# Changing a nanobody against a Bacillota single-stranded DNA-binding protein

The starting design is a 116-residue nanobody that lies across several strands of its target, a single-stranded DNA-binding protein from Bacillota, and also meets a loop near the target's C-terminus. All structures and binding outcomes here come from prediction, not experiment.

Target sequence: MNTIVLMGRLARDPETKLTSTQKGQTKVSRFPLVVKRNRTSKAFVVMITAYGNNAEFVEKYLEKGIKIALSGELVISQIKDEQTGTASYYTEVIMDNVEFAEAKTKKEESDGFQPAEKRKIPFDIPEELEQEMPFR

Starting nanobody: EVKLVESGGGLVQPGGSLRLSCAASGSVWLIVKMGWYRQTPGKQRDLVADIANDDTTNYGDSVKGRFTISRDNTKNTVYLQMNSLKPEDTAVYYCYGIDFLGEKYWGQGTQVTVSS

Structure prediction before any mutation:
């Protein structure tokens, strides 16, 4: 059994592409998810990949700053260098199930007519974390 | 999508050193490996060095021990420290990246000339 459960916010708008699989062409979406560590104020980024119907959901409904809860498969993928034969590895989560983890916040709407005028800030994602994301 | 910009090229004497930089911008979270190729006129591009997200590095045989690749994730930048430069190292150096689907992205290139 291989299952991981994560809750966090999208650090970037997803990127969606068509890719070829053994079953033909399918959509793939990829986005970085900011996940808070349990017991600390620190956060880290996990790369999420979605295929098929999940990719369509991601493309249609998800954007930077949205909070989601997801389950998926933890995968360590390999890139092998054709010239040297050496391998490089990266970690990703292949999304199985997803749901919004934040209702329309009543606190934001309870401020009446001025929440949009206060500021244009990212959806509670620390600016330094956004700028320090790894190449993964 | 992903944009790669090289800097640091130029003219240097044999035995000298240069440091190349490659800054990545755009959808950089798609990239799983970055590095450098070089090309002399009339020849195909040859691998110089690359570095993956797990910090695994590869070097071409002709530069092992003289060149060092490193990265700074806070700046989305990869560096190539080139020491003990030889006239044979004269080439256009291209930054490249590979995304999670295996697609390659290339910079515009920076000229390195090793001459007395």
């Amino acid at each position: 059994m291989n299952t991981i459960v994560l809750m966090g916010r999208l650090a970037r708008d997803p990127e969606t592409k068509l890719t070829s699989t053994q079953k033909g062409q399918t959509k793939v979406s990829r986005f970085p998810l900011v996940v808070k560590r349990n017991r600390t104020s620190k956060a880290f980024v996990v790369m999420i990949t979605a295929y098929g119907n999940n990719a369509e959901f991601v493309e249609k409904y998800l954007e930077k700053g949205i909070k989601i809860a997801l389950s998926g498969e933890l995968v360590i993928s390999q890139i092998k260098d054709e010239q040297t034969g050496t391998a490089s590895y990266y970690t990703e989560v292949i999304m199985d199930n997803v749901e919004f983890a934040e209702a329309k916040t009543k606190k934001e709407e309870s401020d009446g007519f001025q929440p949009a005028e206060k500021r244009k800030i990212p959806f509670d994602i620390p600016e330094e974390l956004e700028q320090e994301m790894p190449f993964r | 999508e992903v944009k790669l910009v090289e800097s640091g090229g130029g003219l240097v004497q044999p035995g000298g050193s240069l440091r190349l930089s490659c800054a990545a911008s755009g959808s950089v979270w798609l990239i799983v490996k970055m590095g450098w190729y070089r090309q002399t006129p009339g020849k195909q591009r040859d691998l110089v060095a690359d570095i993956a997200n797990d910090d695994t590095t590869n070097y071409g045989d002709s530069v092992k021990g003289r060149f060092t690749i490193s990265r700074d994730n806070t700046k989305n930048t990869v560096y190539l420290q080139m020491n003990s430069l030889k006239p044979e190292d004269t080439a256009v150096y291209y930054c490249y990246g590979i995304d999670f689907l295996g697609e390659k992205y290339w910079g515009q290139g920076t000229q390195v000339t090793v001459s007395s």

Residues are numbered sequentially along each chain, not by an antibody scheme. In the binder's CDR1, W29 lies against target R12, E15, F31, P32 and M47. CDR3 faces target K17, R30 and Y90, CDR2 reaches target T86, and CDR1 and framework residues gather around target F135. Each variant is compared with the reference, the best design so far.

## 1. L30N

Binder L30, in CDR1, rests against target E15 and R30. What happens when it becomes a polar asparagine?

The modelled interaction stays about the same, so the reference is kept. N30 only grazes target E15, R30 and M47. Elsewhere, binder K33 replaces N58 as the hydrogen-bond partner of target T86, binder I98 meets target D81, and binder W29 leaves target E15. Leucine's packing appears dispensable, perhaps because these shifts compensate.

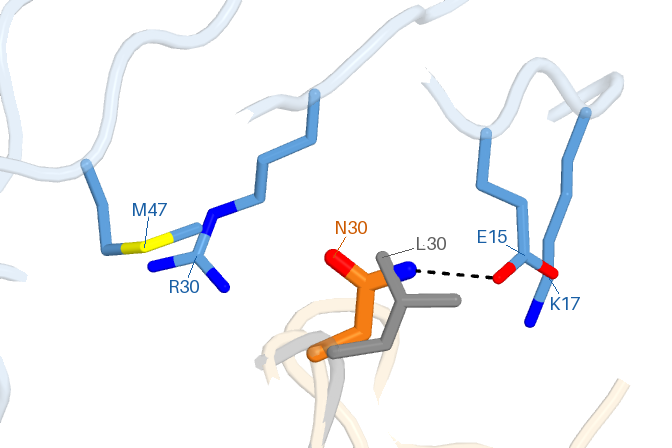
L30N beside target E15, K17, R30 and M47, with the old side chain gray, the new one orange and target residues blue. Throughout, dashed lines are the polar contacts of just the one model drawn; the text follows the consensus of the predictions, so the two can differ.

## 2. Y105G

Binder Y105, in CDR3, hydrogen-bonds to target K17. How does glycine fare in its place?

The modelled interaction gets much weaker, and the binder cannot be placed reliably. The lost hydrogen bond need not be the cause: trading a large ring for flexible glycine may also loosen the base of CDR3.

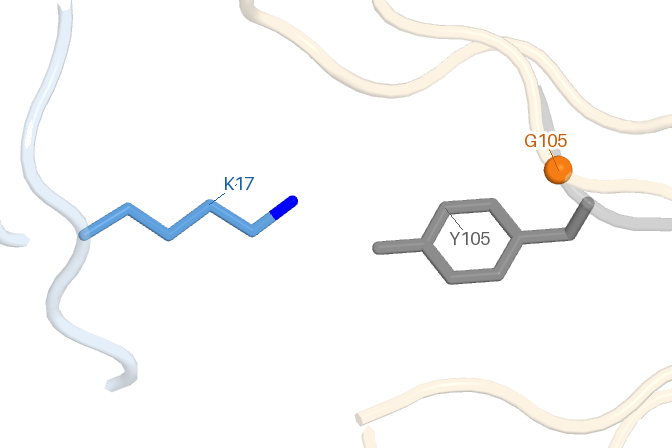
Y105G with target K17.

## 3. I31F

Binder I31, in CDR1, touches target F135. What follows from giving it an aromatic ring of its own?

This weakens the modelled interaction and leaves the binding arrangement uncertain. Aromatic rings can pair well, but a rigid phenylalanine may be too bulky for a spot shared with binder M34, N76 and V78.

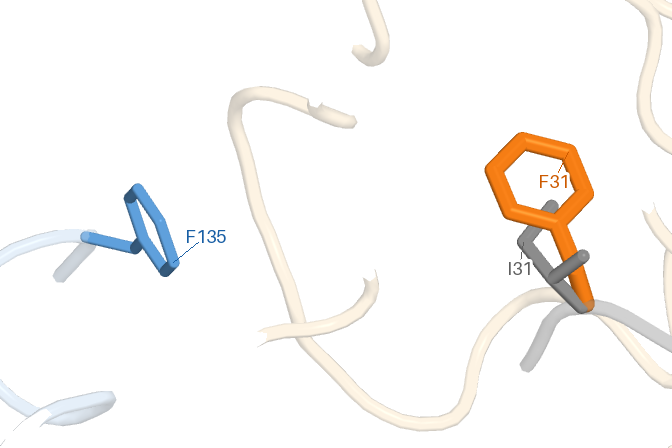
I31F with target F135.

## 4. F100L

Binder F100, in CDR3, lies against target V28, R30 and Y90, and its backbone hydrogen-bonds to that tyrosine. How does leucine compare?

The modelled interaction is far weaker, with no dependable complex to inspect. Hydrophobicity alone seems insufficient. A flat ring probably suits the neighbouring arginine and tyrosine better than a smaller, branched chain.

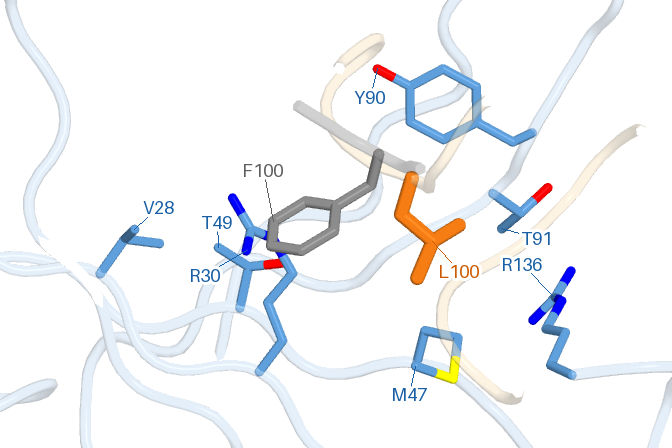
F100L among target V28, R30, M47, T49, Y90, T91 and R136.

## 5. S27D

Binder S27, in CDR1, touches target E15 and hydrogen-bonds to it. What does aspartate do here?

It sharply weakens the modelled interaction, and the binder's position becomes unclear. Serine can donate a hydrogen bond to glutamate, whereas aspartate normally cannot and probably repels it.

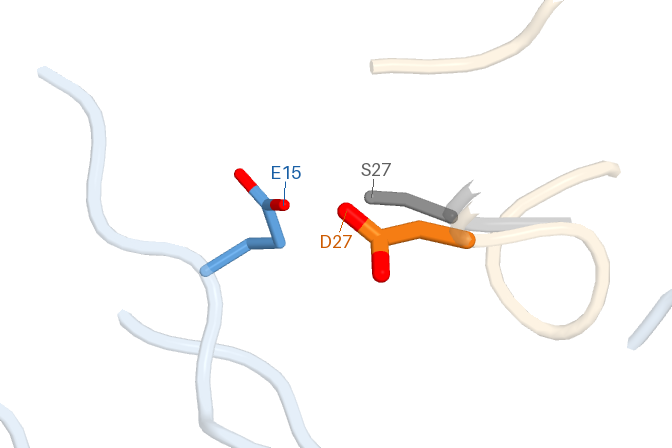
S27D and target E15, with the variant laid onto the earlier design's pose.

## 6. L101D

Binder L101, in CDR3, sits against target K17, T19 and V28. What comes of exchanging it for a short acidic residue?

The modelled interaction gets stronger, and L101D becomes the reference. D101 stays against target K17 and forms salt bridges with both K17 and R30, which likely outweigh the lost hydrophobic packing. Binder F100 trades target V28 for M47. Binder Y105 loses its hydrogen bond to target K17, so that bond is not essential in this design.

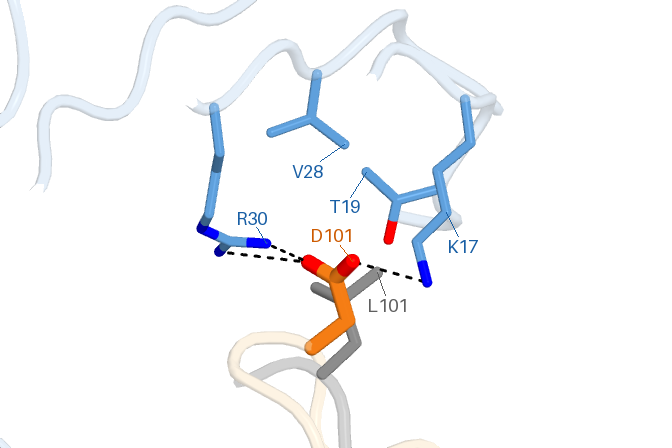
L101D among target K17, T19, V28 and R30.

## 7. V32E

Binder V32, in CDR1, nestles against target I79 and Y90. What is the effect of glutamate there?

A much weaker modelled interaction results, without a trustworthy binding geometry. The likely cost is pressing a longer, charged side chain onto a hydrophobic patch, where it would shed water with little compensation.

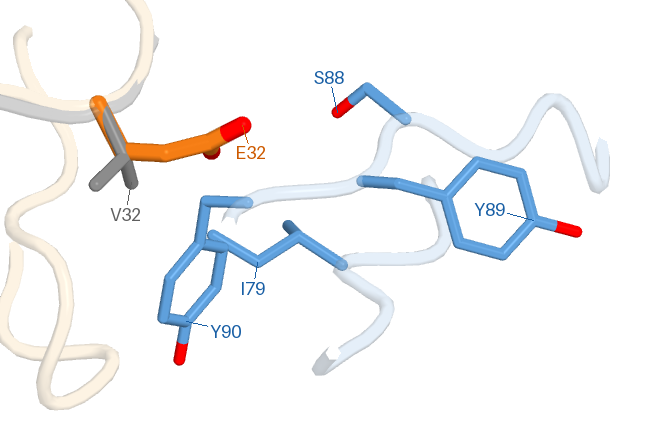
V32E near target I79, S88, Y89 and Y90, with the variant laid onto the earlier design's pose.

## 8. D101P

Binder D101 pairs with target K17 and R30. How does the design respond to proline?

The modelled interaction weakens greatly. P101 touches target R30, but the salt bridges are gone. Binder V28, L30 and N53 also lose contact with target F135, E15 and P134, respectively. Proline's constrained backbone may add to the loss of charge by shifting how the binder sits.

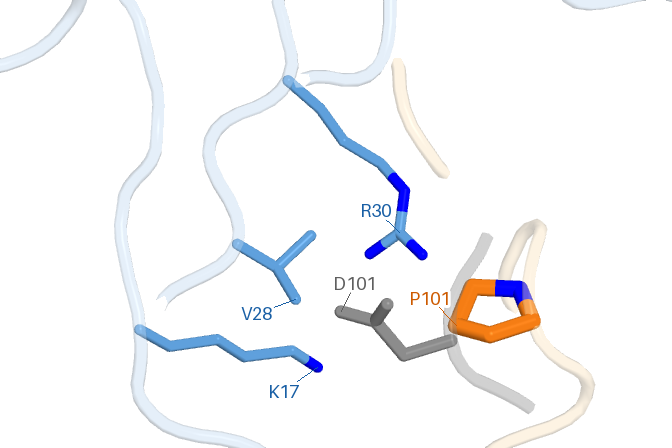
D101P with target K17, V28 and R30.

## 9. D101E

Glutamate keeps the charge of binder D101 and adds a methylene group. How does it fare at the position facing target K17 and R30?

The modelled interaction gets far weaker, and no convincing arrangement emerges. Charge is apparently not enough. Aspartate's shorter reach may be what places its carboxylate within range of both partners.

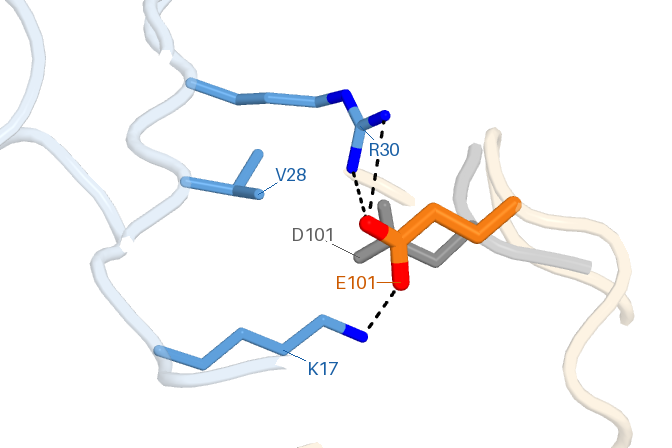
D101E with target K17, V28 and R30.

## 10. D101A

What if binder D101, with its salt bridges to target K17 and R30, is trimmed to alanine?

Again the modelled interaction is much weaker, and the placement is unreliable. Alanine offers neither aspartate's charge nor the packing surface of the original leucine, which may explain the size of the drop.

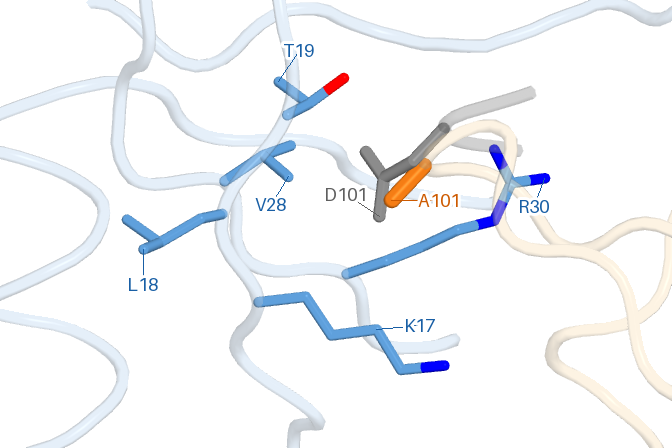
D101A among target K17, L18, T19, V28 and R30.

## 11. K33A

Binder K33, in CDR1, only brushes target I79, D81 and S88. What does shortening it to alanine do?

The modelled interaction becomes far weaker, with the binder's location in doubt. Such light contacts do not explain this. The lysine might support the binder's loops or offset the like charges of binder D50 and target D81.

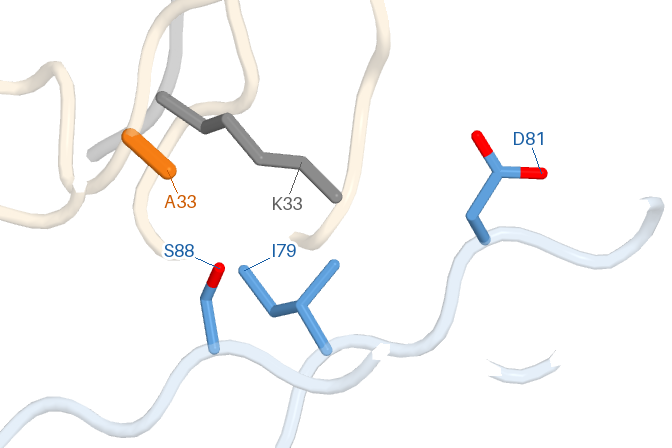
K33A near target I79, D81 and S88.

## 12. F100D

In the reference, binder F100 contacts target R30, M47, Y90 and E92. How does aspartate suit these mixed surroundings?

It makes the modelled interaction much weaker and yields no reliable structure of the complex. Aspartate could attract target R30, but it gives up the ring's surface and may repel target E92. Together with F100L, this suggests the ring matters.

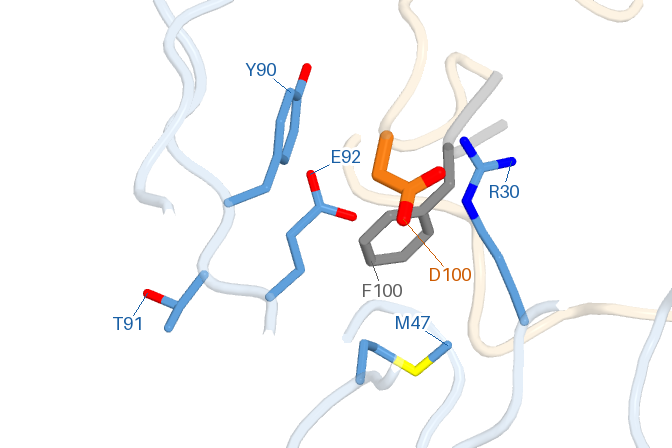
F100D among target R30, M47, Y90, T91 and E92.

## 13. S27D

Binder S27 still hydrogen-bonds to target E15. What does aspartate do now that the reference carries L101D?

Here too the modelled interaction weakens sharply. D27 makes no consistent contact with the target. The same result in both backgrounds supports the idea that an acid is unwelcome beside target E15.

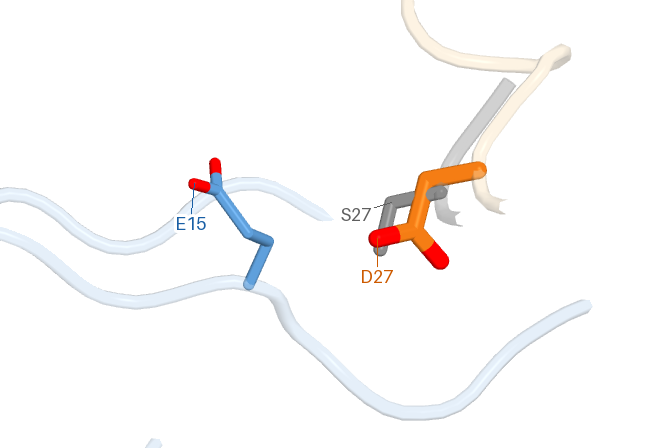
S27D with target E15.

## 14. I31L

Binder I31 lies against target F135. Does it matter if it becomes leucine, its isomer?

The modelled interaction is essentially unchanged, and the reference stands. L31 keeps the contact with target F135. Binder T74 gains a backbone hydrogen bond to target R136, while binder D101 loses its packing against target K17. Given I31F, the site seems to tolerate different branching more readily than extra bulk.

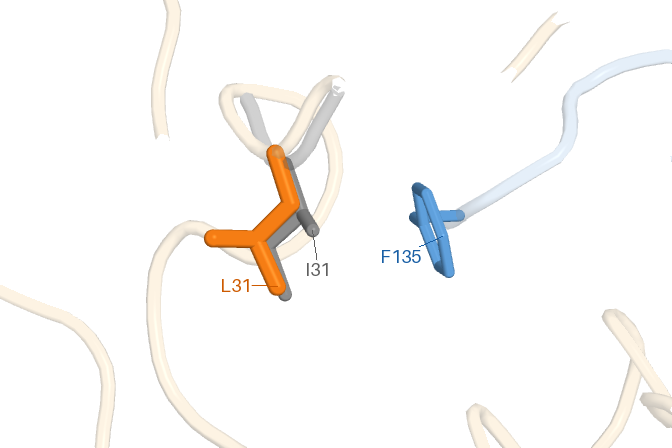
I31L with target F135.

## 15. I98R

Binder I98, in CDR3, touches target I79. What happens with a long, positively charged arginine?

The modelled interaction gets stronger, making L101D/I98R the reference. R98 keeps the contact with target I79, probably through its hydrocarbon stem, and binder D54 in CDR2 gains a hydrogen bond to the backbone of target Y89. The arginine shows no salt bridge to the target, so its benefit may be indirect, through the way the loops settle.

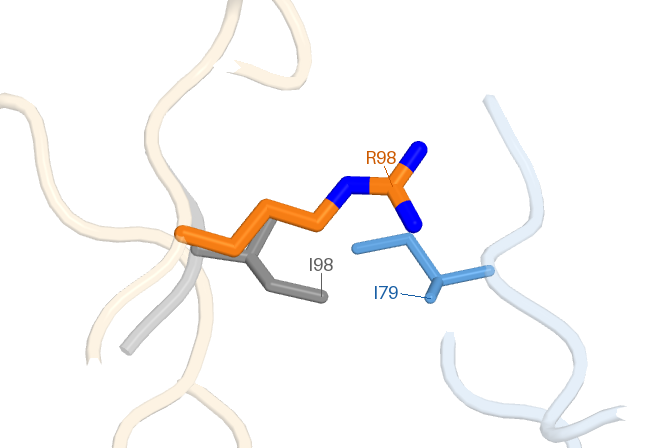
I98R with target I79.

## 16. L30H

Binder L30 still rests on target E15 and R30. How does histidine do there?

The modelled interaction is far weaker, and the binder finds no well-defined position. Since asparagine was tolerated, though in the starting design, polarity alone is an unlikely cause. The rigid ring may fit poorly here.

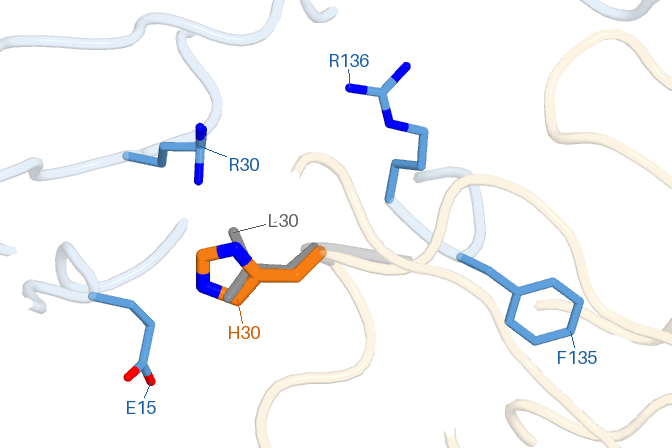
L30H with target E15, R30, F135 and R136.

## The resulting design

The best design overall is L101D/I98R. Its modelled interaction is much stronger than that of the starting design, though the predicted interface is only moderately certain.

Final nanobody: EVKLVESGGGLVQPGGSLRLSCAASGSVWLIVKMGWYRQTPGKQRDLVADIANDDTTNYGDSVKGRFTISRDNTKNTVYLQMNSLKPEDTAVYYCYGRDFDGEKYWGQGTQVTVSS

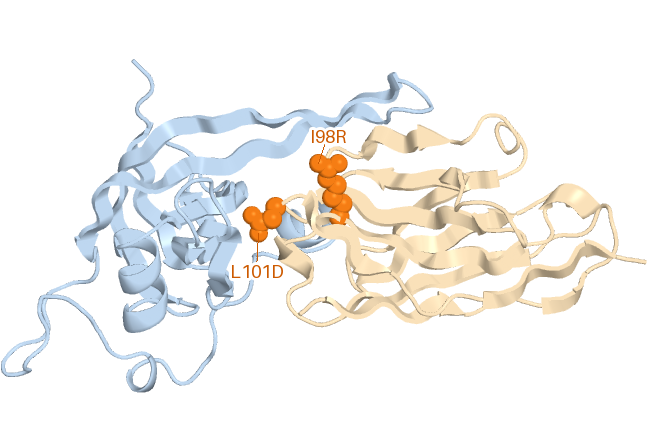
The whole final complex, with the target pale blue, the binder pale orange and the side chains changed from the start as orange spheres.

## What this target wants

On the target's strands, the predictions favor aspartate at binder position 101, paired with target K17 and R30. Next to it they favor phenylalanine at 100, against target R30, M47, Y90 and E92. Near target I79, they favor a small hydrophobic residue at binder position 32, lysine at 33 and arginine at 98. Target E15 is best met by a neutral hydrogen-bond donor such as binder S27, and target F135 by isoleucine or leucine at binder position 31. Binder W29 makes broad contact but was never changed, so its importance is untested.

The predictions disfavor acids at binder positions 27, 32 and 100, rings at 30 and 31, leucine at 100, and stripping the side chain from K33 or Y105. At 101, proline, alanine and even glutamate greatly weaken the modelled interaction, which suggests that a side chain there needs suitable reach as well as suitable chemistry.